User: A cysteine sits between a glycine and an arginine in a loop of this target, a CDI immunity protein domain-containing protein from Bacillota. How do mutations in an antibody Fv affect its predicted binding?

Target: MMSFEQVIDIFGDYLALDTEMEVCKSRYGYIRVEFHGTGELPGYCSGMVCHTPKELFDLLLSDYESYLEIQRTKGCRNVTEEDKNEIAALCQSHLERWEKGNAR

Starting Fv: VH: QVQLQQPGAELVRPGASVKLSCKASGYDFTYHYINWFKQRPDQGLEWIGRIIAFDGETHYNQKFKDKAILTVDRSSSTAYMQLSSLTSEDSAVYYCTRTYDRSYDAGALKYWGQGTSVTVSS VL: DVVMTQTPLSLPVSLGDQASISCRSSQTLLNSYGNNLLHWYLQKPGQSPKLLIYKASNRFSGVPDRFSGSGSGTDFTLKISRVEAEDLGVYFCSQSLQLPFTFGGGTKLEIK

The two are predicted to dock like this:
Amino acid sequence: MMSFEQVIDIFGDYLALDTEMEVCKSRYGYIRVEFHGTGELPGYCSGMVCHTPKELFDLLLSDYESYLEIQRTKGCRNVTEEDKNEIAALCQSHLERWEKGNAR
Amino acid sequence: QVQLQQPGAELVRPGASVKLSCKASGYDFTYHYINWFKQRPDQGLEWIGRIIAFDGETHYNQKFKDKAILTVDRSSSTAYMQLSSLTSEDSAVYYCTRTYDRSYDAGALKYWGQGTSVTVSS
Amino acid sequence: DVVMTQTPLSLPVSLGDQASISCRSSQTLLNSYGNNLLHWYLQKPGQSPKLLIYKASNRFSGVPDRFSGSGSGTDFTLKISRVEAEDLGVYFCSQSLQLPFTFGGGTKLEIK
Repeated sequence: MMSFEQVIDIFGDYLALDTEMEVCKSRYGYIRVEFHGTGELPGYCSGMVCHTPKELFDLLLSDYESYLEIQRTKGCRNVTEEDKNEIAALCQSHLERWEKGNAR
Repeated sequence: QVQLQQPGAELVRPGASVKLSCKASGYDFTYHYINWFKQRPDQGLEWIGRIIAFDGETHYNQKFKDKAILTVDRSSSTAYMQLSSLTSEDSAVYYCTRTYDRSYDAGALKYWGQGTSVTVSS
Repeated sequence: DVVMTQTPLSLPVSLGDQASISCRSSQTLLNSYGNNLLHWYLQKPGQSPKLLIYKASNRFSGVPDRFSGSGSGTDFTLKISRVEAEDLGVYFCSQSLQLPFTFGGGTKLEIK
């Protein structure tokens, strides 16, 4: 079974780019938090506790897909079929790494 | 295609409670907040609160903390808002909404239900 | 709570006119990431609000280029360069920097 740290490694490319969220280790598992920035000291606006590496993987994959959509469209247009295909290809790479890590 | 479906109208008596529904489709309901808004012609739009199905986390506008209870049913992808102790001031259109961008909590509301018109009639 | 003040409350126009709507917040809406968390919506009679402009100046998909948003910090403006009949309705600004989310009181764009 894949560890939390291995899941974080899978999404290292995404986590290096998205500055409006982070994943933190806590007493309760790994927490994905979103920043709802207020002035100079961003505060947490939500936190999702992931108790298993699978929960974290599923959450980060969903976050990554949404991030890619916004990066491509800038929120100024709807996704095209080409956008969907490109996003799916990037997400598939992370799915394959997850599946390889669990094939043991 | 994200959709949020709400019943069109509810007629209720003063002092009663009503449970409004918001059925989501076209996306993974688990990972997005559903927000609720109240609209009266004389008071504009007011944010009531939000809930996320991942863990049931809620945030309430302090003004509504004793009026509204937000819940979710993951299996039916449905969010609920229960309004209690109804008065004529609760007569309004109530919207459920979802933000445009999940990865950025910008709060831009792209996805709106059609609204439920609640009429409190004695 | 962040107070959002819209002016004017009613804006009578002739078709083809330019229209301008102001929104002022009681505190800066610029977050630490450089985004102004100010959004504009249009609500036509009998309909739910529709997103027009997000983050002060970004037109949402399908919104005509006659709509433009500007401003930063506490003062924001929505402009319509040539009003068409389909533009009539009530315009709202909103902020999403802090909970509770808050809206301006609305501006009714109507024909003279």

Model: All structures and binding outcomes here come from computation, not experiment. Each mutant is compared with the baseline, the best design so far. Antibody residues are marked HC (heavy chain) or LC (light chain), and unmarked residues are the target's. Numbering is sequential along each chain.

User: What does F to Y at HC position 54, in CDR-H2, do?

Model: The starting Fv has no reliable placement, so the phenylalanine's contacts are unknown. Predicted affinity decreases, and the mutant's placement is too uncertain to explain why.

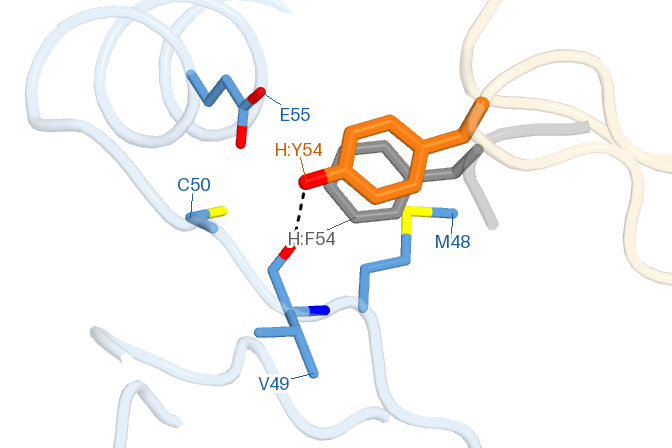
HC F54Y near M48 and V49, with the old side chain gray, the new one orange and target residues blue. Throughout, dashed lines are the polar contacts of just the one model drawn; the text counts only contacts that most of the models share.

User: And that mutation with S to I at LC position 61, in CDR-L2?

Model: Neither original residue has known partners. The modelled interaction gets weaker, again without a dependable pose.

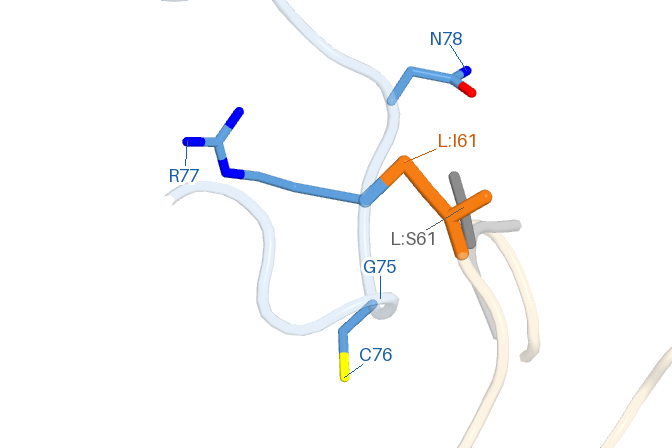
LC S61I near C76 and R77.

User: What about Y to Q at HC position 33 with L to T at LC position 97?

Model: Contacts for these CDR-H1 and CDR-L3 residues are also unknown. Predicted affinity decreases, and the docking stays unresolved.

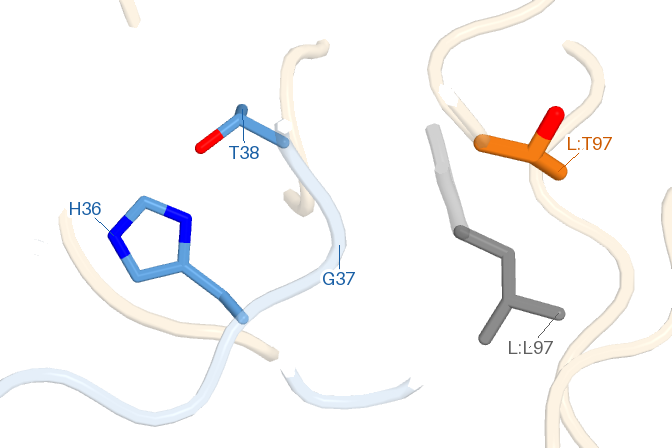
LC L97T near H36, G37 and T38.

User: Y to Q at LC position 54?

Model: This framework tyrosine has no established contacts. Predicted affinity increases greatly, making this mutant the baseline. A credible pose appears, with LC Q54 resting against G75 and hydrogen-bonding to its backbone. A slim amide probably suits this loop better than a bulky ring.

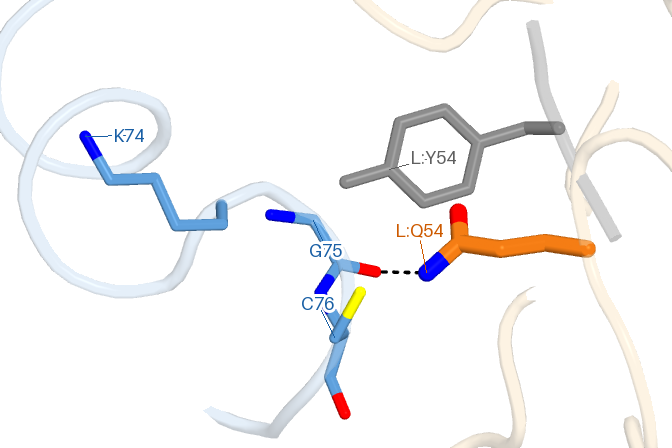
LC Y54Q beside K74, G75 and C76.

User: D to I at HC position 101?

Model: This CDR-H3 aspartate forms a salt bridge with R32 and touches M48, but lies near the similarly charged D63. The modelled interaction gets weaker. Isoleucine keeps the M48 contact, while HC Y100 trades E69 and I70 for S62 and D63. The salt bridge seems to outweigh any repulsion.

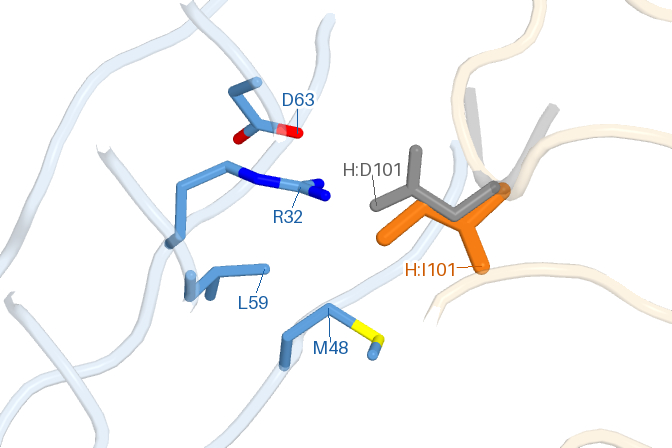
HC D101I among R32, M48 and D63.

User: L to K at LC position 99?

Model: The leucine, in CDR-L3, only grazes E40. Predicted affinity decreases. Lysine brushes C45 and the antibody shifts, pulling HC Y31 off D58 and HC Y100 off S66 and E69. Losing these helix contacts may be the cost.

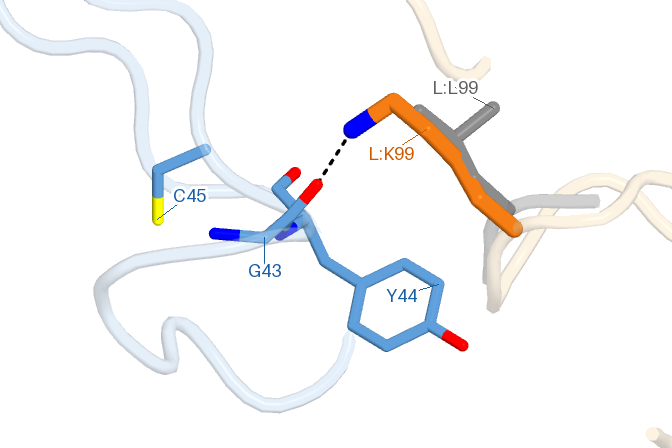
LC L99K near Y44 and C45, with the old binder overlaid on the new pose.

User: D to N at HC position 105?

Model: This CDR-H3 aspartate lightly touches I70 and K74. The mutation weakens the modelled interaction. Asparagine hydrogen-bonds to H36, but the antibody moves and loses those same helix contacts, which the new bonds apparently cannot replace.

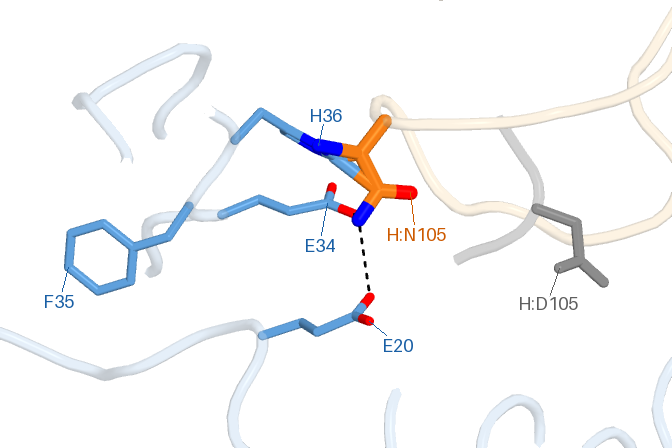
HC D105N near H36, with the old binder overlaid on the new pose.

User: S to G at LC position 96?

Model: This CDR-L3 serine has no lasting contact with the target. Predicted affinity decreases. Glycine has none either, yet the pose changes and HC Y100 loses E69. Added loop flexibility could be responsible.

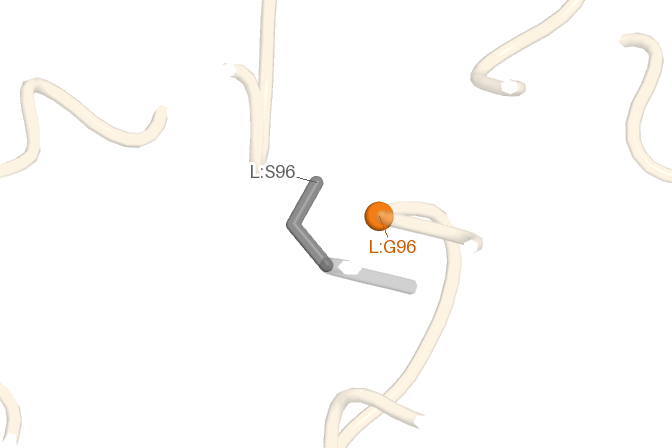
LC S96G, with no target residue close enough to draw.

User: In LC, what about S to R at position 61 with S to D at position 96?

Model: LC S61 makes a backbone hydrogen bond with C76 and lies against R77, while LC S96 has no steady partner. The modelled interaction gets much weaker, and no reliable pose remains. Arginine might repel R77, but either mutation could be responsible.

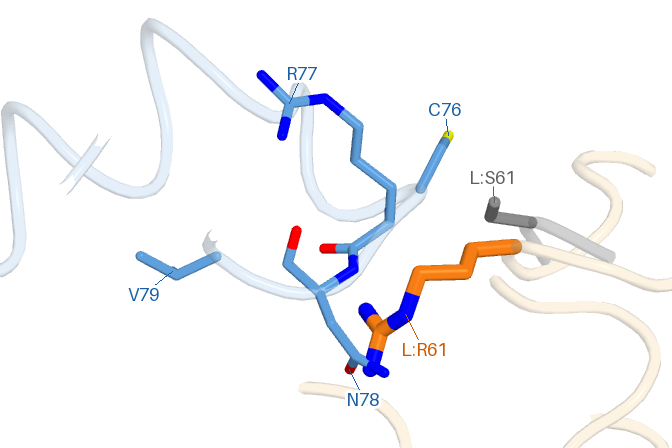
LC S61R near C76 and R77, with the mutant overlaid on the baseline pose.

User: G to N at HC position 107?

Model: This CDR-H3 glycine makes no persistent target contact. Predicted affinity increases, and the mutant becomes the baseline. Asparagine makes none either, but LC Q54 now also meets C76. The effect is presumably indirect, perhaps through a steadier CDR-H3.

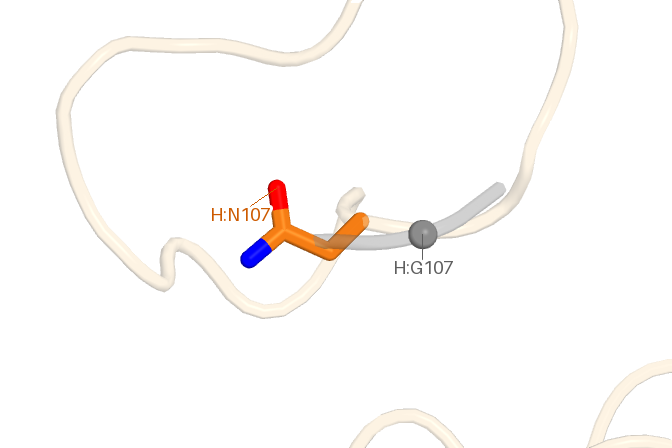
HC G107N, with no target residue within drawing range.

User: Y to H at HC position 100 with F to I at LC position 60?

Model: HC Y100 lies against S66 and I70 and hydrogen-bonds to E69, while LC F60, in CDR-L2, covers C76 and R77. Predicted affinity decreases sharply. Histidine holds only S66, and isoleucine just skims G75 and C76. Both smaller side chains seem to fall short, though their effects cannot be separated.

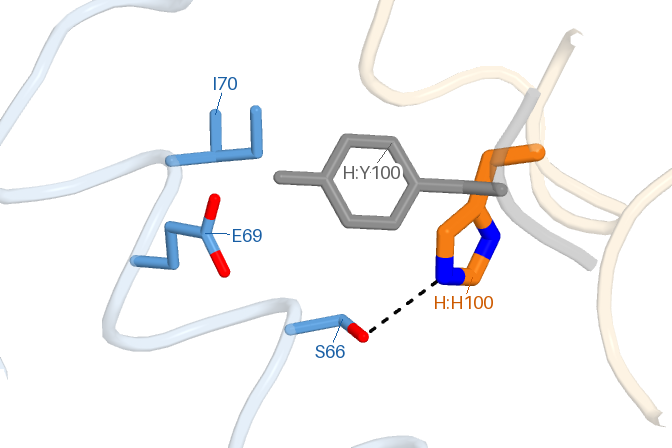
HC Y100H beside S66, E69 and I70.

User: Y to S at HC position 104?

Model: This CDR-H3 tyrosine leans on S66 and I70 and hydrogen-bonds to the D63 backbone. The modelled interaction gets far weaker. Serine only grazes E34, the pose shifts, and HC D101 loses its salt bridge to R32. The ring likely braces the loop against the helix.

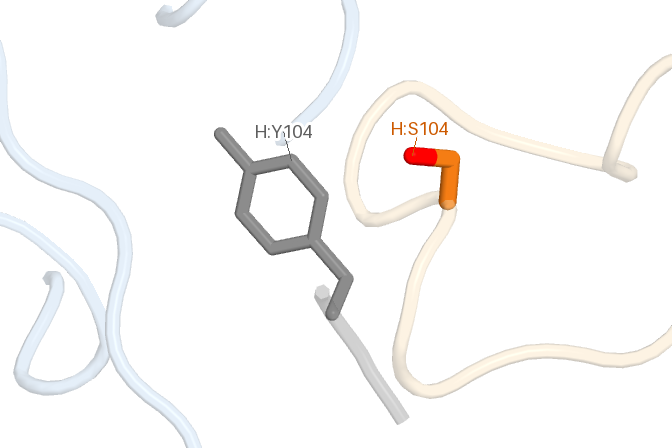
HC Y104S, with the old binder overlaid on the new pose and no target residue close enough to draw.

User: Y to R at HC position 31?

Model: This CDR-H1 tyrosine rests on D58, L59 and S62. Predicted affinity decreases steeply, and the placement becomes uncertain. Even with acidic D58 nearby, this patch seems to prefer a flat ring to a flexible positive side chain.

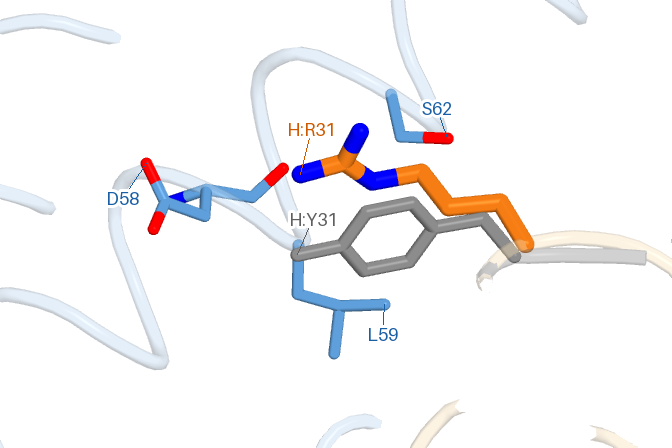
HC Y31R near D58, L59 and S62, with the mutant overlaid on the baseline pose.

User: In LC, Y to K at position 33 with S to D at position 61?

Model: LC Y33, in CDR-L1, touches E20, and LC S61 meets C76 and R77. The modelled interaction gets stronger, so both mutations join the baseline. Lysine keeps the E20 contact and adds a salt bridge. Aspartate keeps serine's contacts and may complement R77's charge, though no salt bridge appears there. Neither mutation can be credited alone.

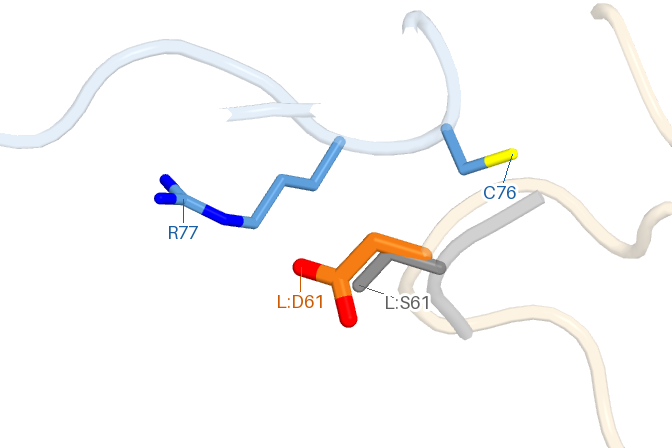
LC S61D beside C76 and R77.

User: D to P at HC position 105?

Model: In the current baseline, this aspartate has no steady partner. Predicted affinity decreases greatly. Proline brushes L41, LC F60 gains N78, and HC R102 loses its packing against R32. Since asparagine also fares worse here, aspartate may help shape CDR-H3, which proline could distort further.

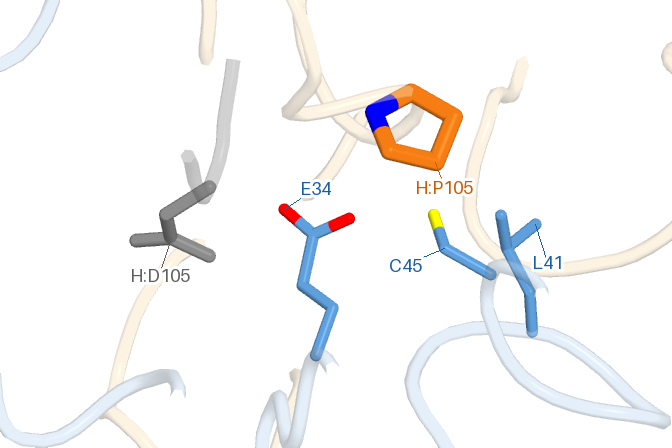
HC D105P near L41, with the old binder overlaid on the new pose.

User: Which design is best overall, and what does this target want?

Model: The best carries HC G107N with LC Y33K, Y54Q and S61D. Its predicted affinity is far higher than the starting Fv's, and its modelled interface is well defined.

Final Fv: VH: QVQLQQPGAELVRPGASVKLSCKASGYDFTYHYINWFKQRPDQGLEWIGRIIAFDGETHYNQKFKDKAILTVDRSSSTAYMQLSSLTSEDSAVYYCTRTYDRSYDANALKYWGQGTSVTVSS VL: DVVMTQTPLSLPVSLGDQASISCRSSQTLLNSKGNNLLHWYLQKPGQSPKLLIQKASNRFDGVPDRFSGSGSGTDFTLKISRVEAEDLGVYFCSQSLQLPFTFGGGTKLEIK

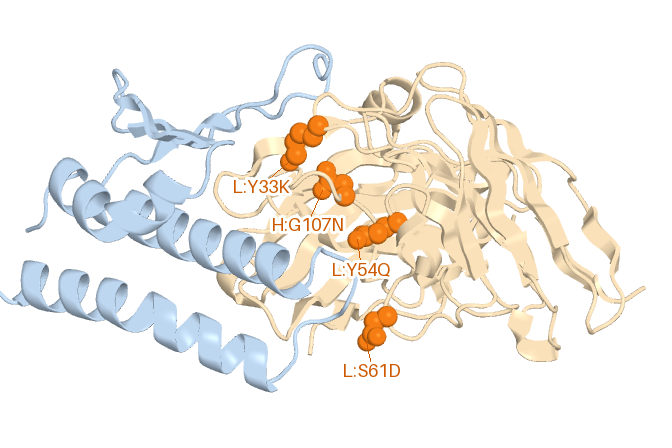
The final complex, with the target pale blue, the binder pale orange and mutated side chains as orange spheres.

The predictions favor tyrosines at HC positions 31, 100 and 104 along the helical surface from D58 to I70. At the loop around C76, they favor glutamine at LC position 54 for backbone hydrogen bonds, with LC F60 and LC D61 against C76 and R77. Opposite charges pair HC D101 with R32, HC R102 with D18, and LC K33 with E20, while HC I52 and HC F54 give M48 hydrophobic cover.

Away from direct contact, they favor HC D105, HC N107 and LC S96. They argue against shrinking the contacting aromatics on the helix, removing the charge that pairs with R32, adding positive charge at HC position 31 or LC position 99, and putting proline at HC position 105.